# Nanobody changes against a Bacillota ribbon-helix-helix antitoxin

The target is a ribbon-helix-helix domain protein from Bacillota, the antitoxin component of a toxin-antitoxin system, and the sequence used may be just one domain of it. The site consists mostly of helices and loops, with acidic and hydrophobic side chains close together.

Target sequence: MMEAIYTFNGKDITMNVCLQIRAVVNIIQEQLNLSFEDAMLEFYRSETYKTLQQTENALWAESPEFITDMFFAEREGREF

Starting nanobody (VHH): EVQLVESGGGLVQAGGSLRLSCVASGITGGLYHMAWYRQPPGNERDWVATILRSQIFYADSVKGRFTVSRDNAKNTLYLQMNSLEPEDTATYYCWDVSRRIWGQGTLVTVSS

Folding the sequences together gives this model.
Amino acid sequence: MMEAIYTFNGKDITMNVCLQIRAVVNIIQEQLNLSFEDAMLEFYRSETYKTLQQTENALWAESPEFITDMFFAEREGREF
Amino acid sequence: EVQLVESGGGLVQAGGSLRLSCVASGITGGLYHMAWYRQPPGNERDWVATILRSQIFYADSVKGRFTVSRDNAKNTLYLQMNSLEPEDTATYYCWDVSRRIWGQGTLVTVSS
Repeated sequence: MMEAIYTFNGKDITMNVCLQIRAVVNIIQEQLNLSFEDAMLEFYRSETYKTLQQTENALWAESPEFITDMFFAEREGREF
Repeated sequence: EVQLVESGGGLVQAGGSLRLSCVASGITGGLYHMAWYRQPPGNERDWVATILRSQIFYADSVKGRFTVSRDNAKNTLYLQMNSLEPEDTATYYCWDVSRRIWGQGTLVTVSS
């Protein structure tokens, strides 16, 4: 039995979260003109990513554009 | 600058009810993605509930007893707590998920 990495309300939402991570990293890559690996590192170091991993707050249910906007607000030190 | 201030905590007998308020100041986008957390004395912060626009999610331990509501005209998030038990004793915090801002907390003590 494979263990779920991410759960919410007793449901395995690992695929949902992974798809969101990929979508957000793709947007970051395009906007910052970074390699995939560098965009991943930028996102994984952020508080936005840590918040996304805490599935009970339901950030994973927002759009990738919303999550990316959170990331850039954090990065730029501005209010979201 | 956005700030969150909780109020409404206090001492209540088991089986009783309390209504907590979380008033936001300095917001421009409303209280659309918010959560309630609690920290029992000497323990880690536990998730209680999340409101995402019109969807509300509850931890199993409070489902059916606690209700979240929102009044956007007053920039206020509410937590209605019914059928309180001593295990509900904690400092309760509101959390703005997208802005990652915590309130200062309000203490709820449930006596047996």

Numbering runs sequentially along each chain and follows no antibody scheme. All structures are models, and each effect on binding comes from a computed assessment of the interface, not an experiment. Every trial changes the binder and is compared with the best design so far, which stays in place unless the variant is favored.

## Trial 1: L52Y + R99Y

L52Y + R99Y is strongly disfavored by the calculation. The binder's L52, in CDR2, rests against target E62, while R99 in CDR3 grazes target E79 and F80. The variant has no reliable docked model. Added bulk at 52 or lost charge at 99 could be responsible.

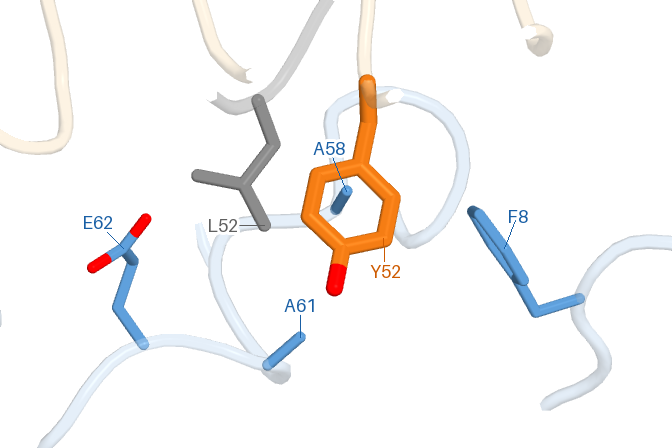
L52Y near target F8, A58, A61 and E62, with the old side chain gray, the new one orange and target residues blue. These views use one predicted model apiece and draw its polar contacts as dashes; only those that persist from model to model count as bonds in the text.

## Trial 2: H33K

The calculation strongly disfavors H33K. In CDR1, H33 hydrogen-bonds to target E62 and the backbone of N57, and lies against L59. Lysine might pair with E62, but the variant cannot be placed with confidence. A flexible amine probably cannot reproduce the geometry of the histidine ring.

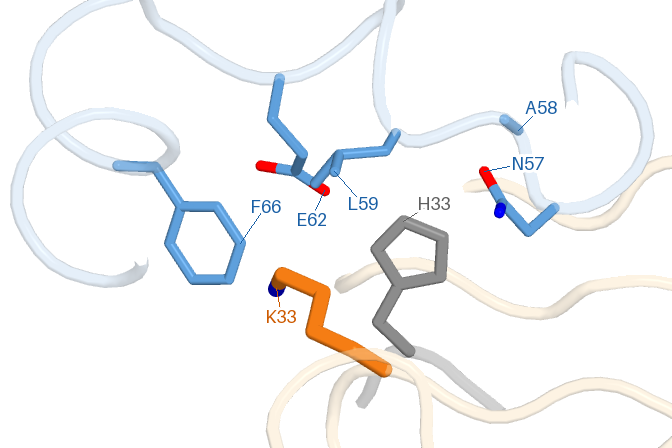
H33K among target N57, L59, E62 and F66.

## Trial 3: S98Y + R100Y

S98Y + R100Y is heavily disfavored. In CDR3, S98 sits against target F66, M70 and F80, and R100 contacts target E47 and forms a salt bridge with E74. The new pose is uncertain. Tyrosine cannot keep that salt bridge, and two large rings may be hard to accommodate.

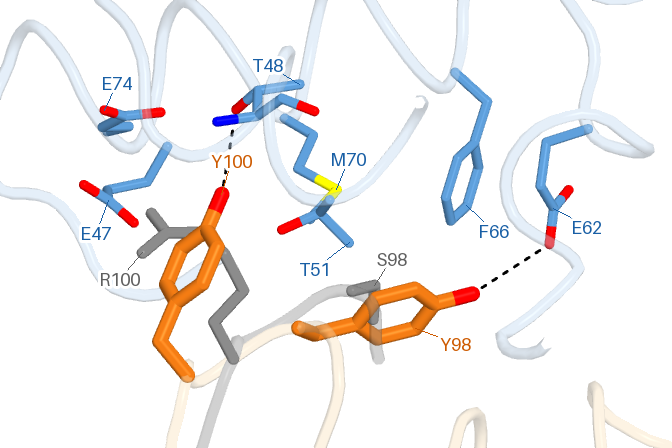
S98Y + R100Y near target E47, F66, M70 and E74.

## Trial 4: S98N

On its own, S98N is disfavored by the calculation. The serine's contacts with target F66, M70 and F80 give way to an unresolved binding mode. An amide needs hydrogen-bond partners, which these hydrophobic side chains are unlikely to supply.

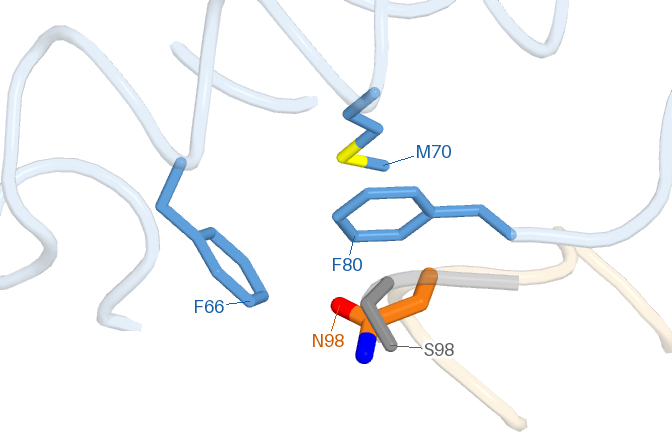
S98N beside target F66, M70 and F80.

## Trial 5: L52V + F57D

The calculation disfavors L52V + F57D, both in CDR2. Binder L52 touches target E62, and F57 covers target F8 and A58. No dependable pose emerges for the variant. Aspartate would put a charge on a nonpolar patch, though the shorter valine may also contribute.

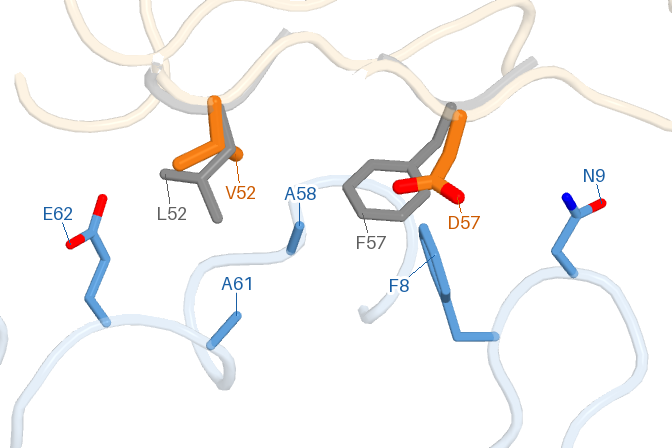
L52V + F57D near target F8, A58, A61 and E62.

## Trial 6: Y58S + R100N

Y58S + R100N is disfavored. The binder's Y58, in CDR2, only brushes target N9, whereas R100 meets target E47 and pairs with E74. Losing the positive charge is a plausible cause, but the modelled complex is uncertain and the changes are not tested separately.

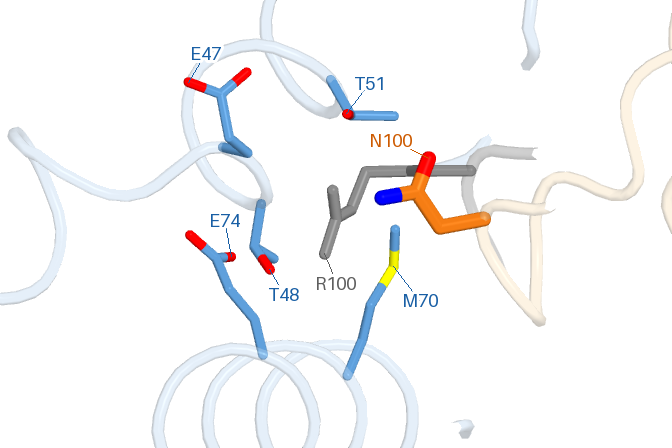
R100N near target E47, T51 and E74.

## Trial 7: L52R

L52R alone is strongly disfavored by the calculation. Leucine lies against target E62, so arginine could in principle add a salt bridge, yet the variant finds no convincing placement. The position may need a compact nonpolar contact, especially as binder H33 and R53 already engage that carboxylate.

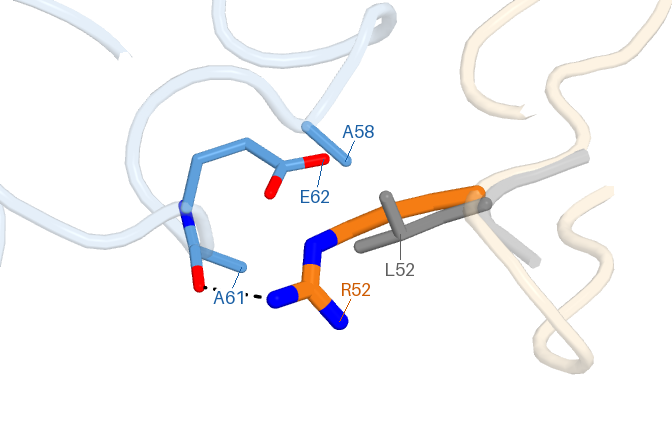
L52R beside target A58, A61 and E62.

## Trial 8: W95R + S98P

The calculation favors W95R + S98P, which becomes the best design so far. In CDR3, W95 has no consistent target contact, and R95 lightly touches target Q54 and N57. P98 keeps the serine's neighbors, target F66, M70 and F80. Proline may suit this hydrophobic cluster while stiffening the loop, although neither change can be credited alone.

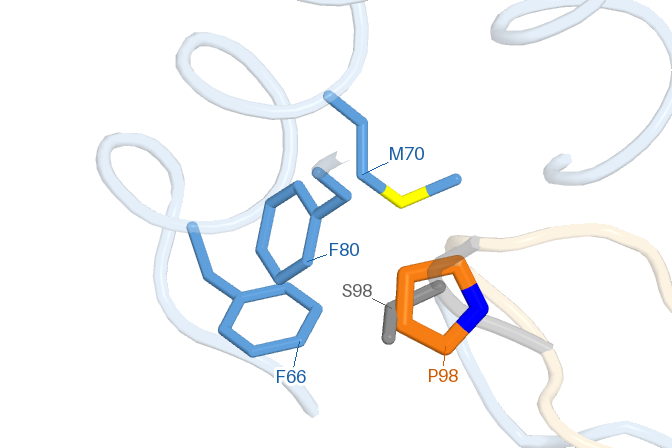
S98P against target F66, M70 and F80.

## Trial 9: L52R + P98I

L52R + P98I is strongly disfavored. Binder L52 now rests on target A61 as well as E62, and P98 sits against target F66, M70 and F80. The variant's pose is unreliable. Since L52R is already costly alone, this says little about isoleucine.

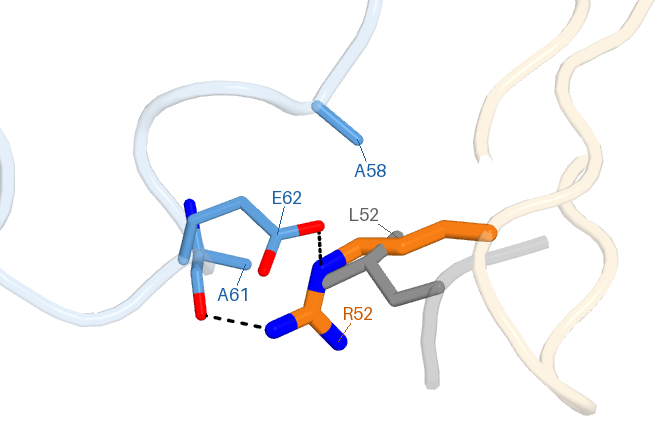
L52R near target A58, A61 and E62.

## Trial 10: R99M

With R99M, the design is heavily disfavored by the calculation. Binder R99 lies along target F80, a contact methionine might be expected to keep, but no trustworthy pose results. The arginine's charge may matter beside the acidic end of the target chain.

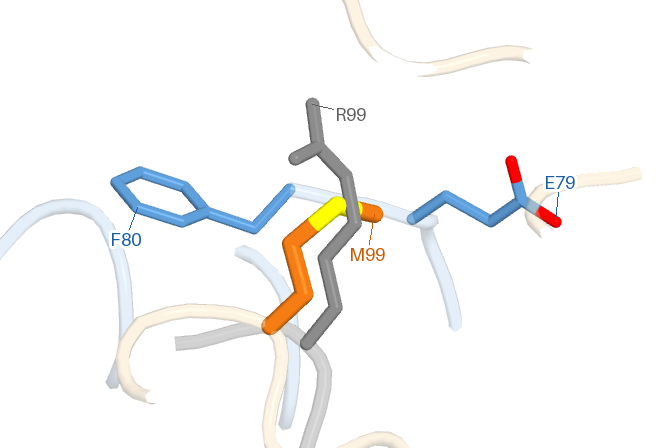
R99M beside target E79 and F80.

## Trial 11: P98V

The calculation strongly disfavors P98V. Valine touches the same target residues as proline, F66, M70 and F80, while framework W47 of the binder loses its hydrogen bond to the backbone of target E56. The local contacts do not explain so large a drop. Proline's restraint on the loop may be what is missing.

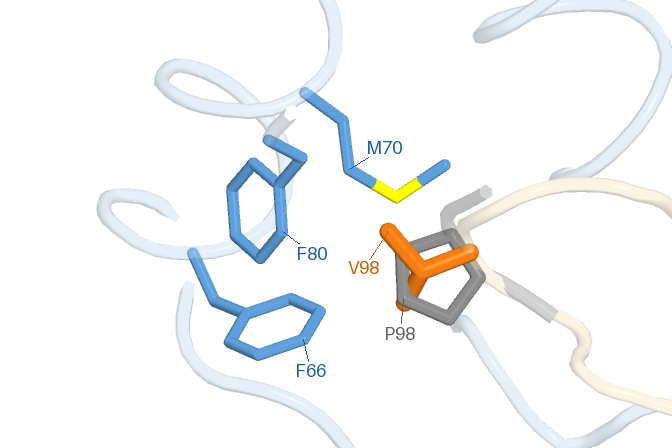
P98V against target F66, M70 and F80.

## Trial 12: F57W + R95Q

F57W + R95Q is favored by the calculation and is carried forward. W57 keeps the phenylalanine's contacts with target F8 and A58 and also reaches N9. Q95 grazes target N57 but no longer Q54.

Elsewhere, the backbone of binder V2 hydrogen-bonds to target E79, R100 meets target T51, and L52 loses contact with target A61 and E62. The broader ring is a plausible source of the gain, but the trial does not isolate it.

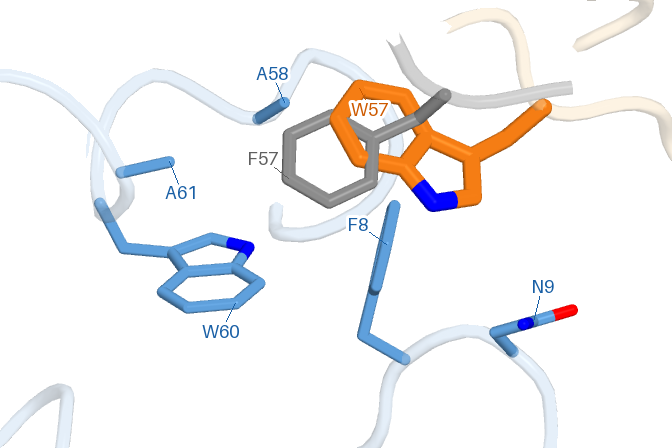
F57W near target F8, N9, A58 and W60.

## Trial 13: P98L

P98L is strongly disfavored. Proline's fit against target F66, M70 and F80 is replaced by an uncertain pose. As with valine, hydrophobicity is not enough, which suggests that ring shape or backbone conformation matters here.

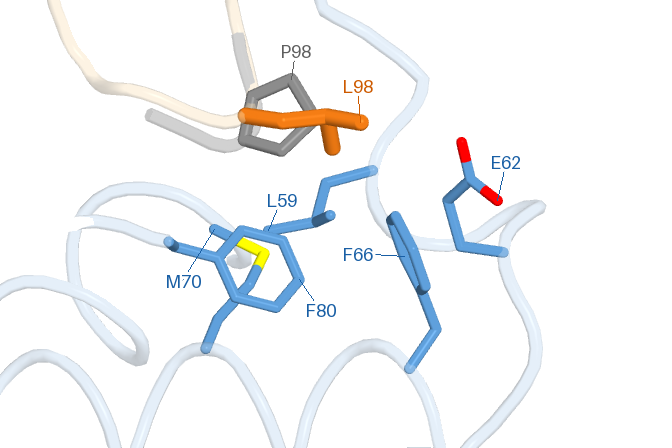
P98L near target L59, F66, M70 and F80.

## Trial 14: W57I

The calculation heavily disfavors W57I. Tryptophan spans target F8, N9 and A58, whereas isoleucine reaches only F8. Binder R99 also loses its contact and backbone hydrogen bond with target F80, and R100 leaves target T51, although Y32 gains F80. This patch appears to need the coverage of a broad aromatic ring.

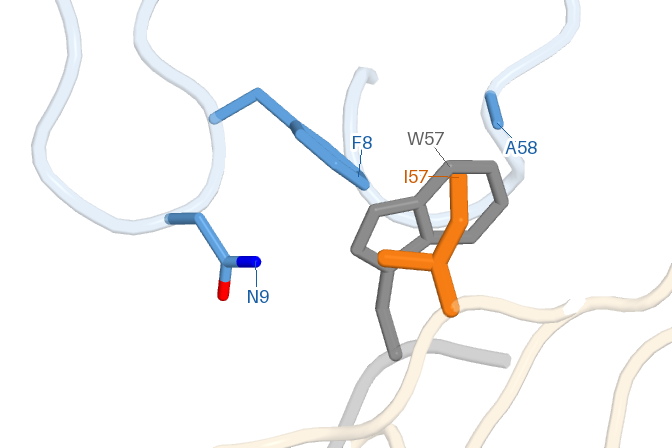
W57I beside target F8, N9 and A58.

## Trial 15: R53Y

R53Y is disfavored by the calculation. In CDR2, R53 forms a salt bridge with target E62, which tyrosine only skims. The binder also loses the R100 salt bridge to target E74 and the V2 backbone hydrogen bond to target E79. Charge pairing at 53 probably helps hold the wider interface in position.

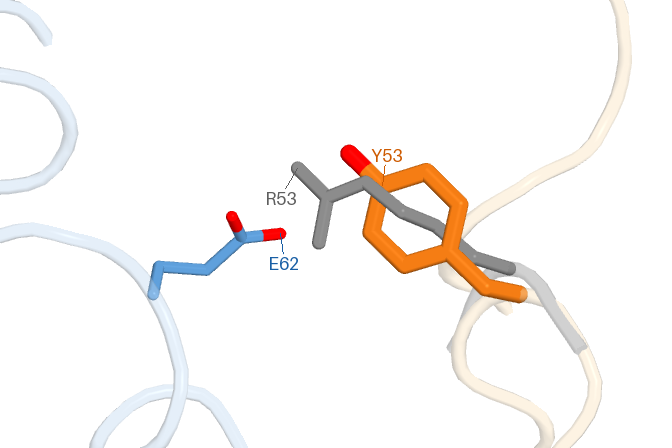
R53Y next to target E62.

## Trial 16: T50I

The calculation favors T50I, making it the best design so far. In CDR2, T50 hydrogen-bonds to the backbone of target E56 and touches N57. Isoleucine gives up that bond, keeps N57 and adds target F8 and A58, likely filling out the nonpolar patch that binder W57 covers.

Binder T28 now hydrogen-bonds to target E79 through both backbone and side chain, while V2 lets go of it, and Y32 meets target F80. The binder loses H33's contact with target L59 and W47's bond to the E56 backbone.

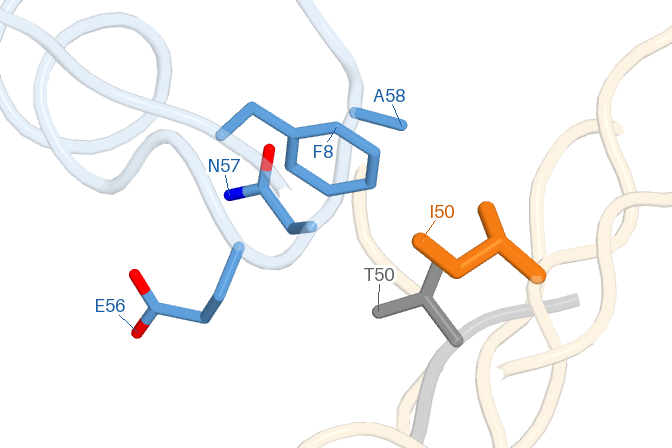
T50I among target F8, E56, N57 and A58.

## Trial 17: L52Y + P98V

L52Y + P98V is strongly disfavored. In the best design so far, L52 again contacts target A61 and E62, and P98 meets target F66, M70 and F80. The variant cannot be docked reliably. P98V carries a large penalty alone in trial 11, so the tyrosine's share is unknown.

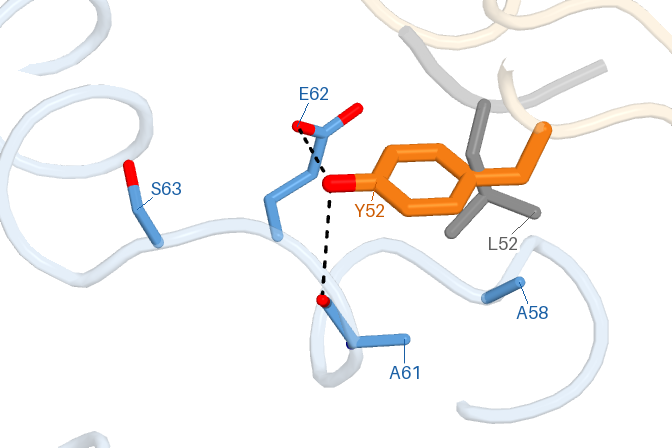
L52Y near target A58, A61, E62 and S63.

## Trial 18: L52S + P98R

The calculation disfavors L52S + P98R. S52 loses target A61 and only grazes E62, while R98 retains target F66, M70 and F80. Binder T28, G29 and R99 gain interactions with target F80, but Y32 loses it, T28 loses its backbone bond to target E79, and W57 leaves target W60.

Reduced packing at 52 or the loss of proline could explain the outcome. Arginine finds room at 98, so size alone is unlikely to account for the earlier results there.

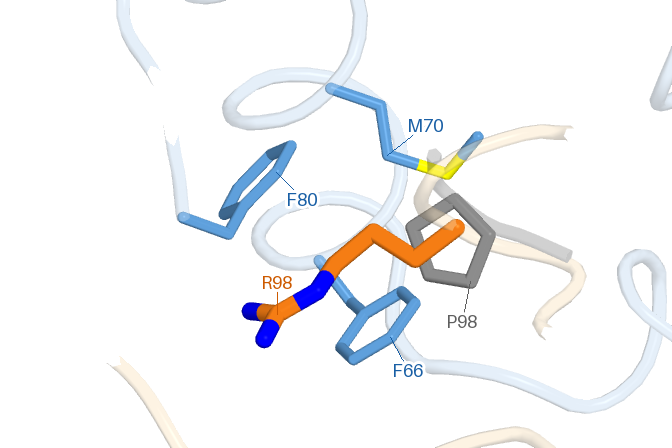
P98R against target F66, M70 and F80.

## Trial 19: L52R + V97G

L52R + V97G is heavily disfavored by the calculation. Binder L52 contacts target A61 and E62, and V97 in CDR3 rests on target N57 and L59. The variant's binding mode is uncertain. Glycine removes a side chain and may loosen the loop, but L52R could account for the drop by itself.

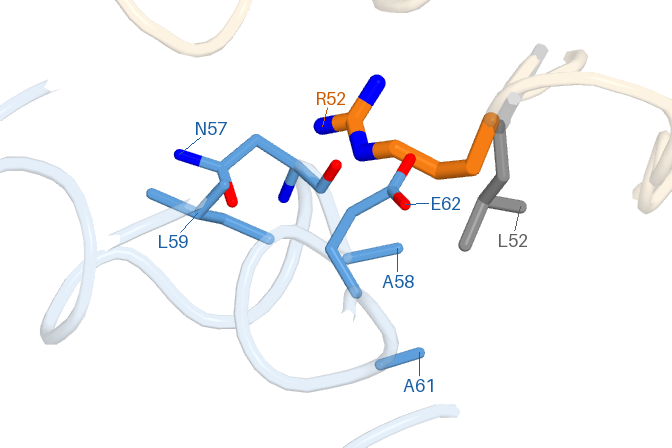
L52R, with the variant laid onto the earlier design's pose, near target A58, A61 and E62.

## The best design overall

The design from trial 16 carries T50I + F57W + W95Q + S98P relative to the start. It is strongly favored over the starting nanobody, and its interface is predicted with confidence.

Final sequence: EVQLVESGGGLVQAGGSLRLSCVASGITGGLYHMAWYRQPPGNERDWVAIILRSQIWYADSVKGRFTVSRDNAKNTLYLQMNSLEPEDTATYYCQDVPRRIWGQGTLVTVSS

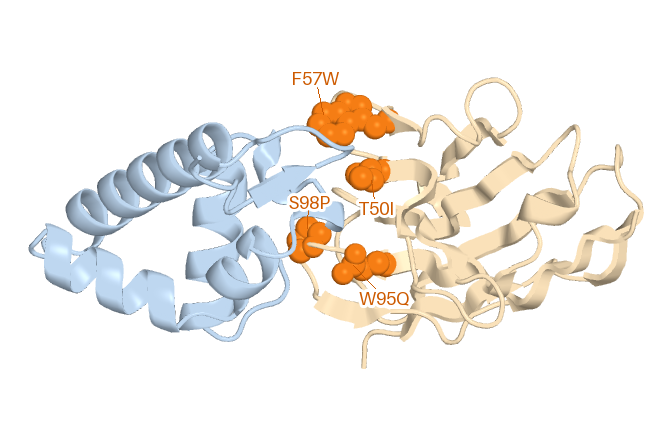
The whole final complex, with the target pale blue, the binder pale orange and side chains that differ from the start as orange spheres.

## What this target wants from a binder

The predictions favor nonpolar coverage of target F8 and A58, with isoleucine at binder position 50 and a broad aromatic at 57. In the final model, W57 also reaches target W60 and A61, and framework W47 meets target F8 and N9. Against target F66, M70 and F80, they favor proline at 98, with Y32 alongside and V97 on target N57 and L59.

Around target E62, the predictions favor keeping the binder's H33 for hydrogen bonds, R53 for a salt bridge and L52 for compact packing. Target E79 takes hydrogen bonds from binder T28 and G29 and a salt bridge from R99. The case for binder R100 is less firm: it is never changed alone, and it ends up contacting target E47 without its earlier bridge to E74.

The changes to avoid, on these predictions, are lysine at 33, arginine at 52, tyrosine at 53, isoleucine at 57, methionine at 99, and asparagine, valine or leucine at 98. A nearby glutamate does not by itself justify a positive charge, nor does a hydrophobic patch suit every nonpolar side chain.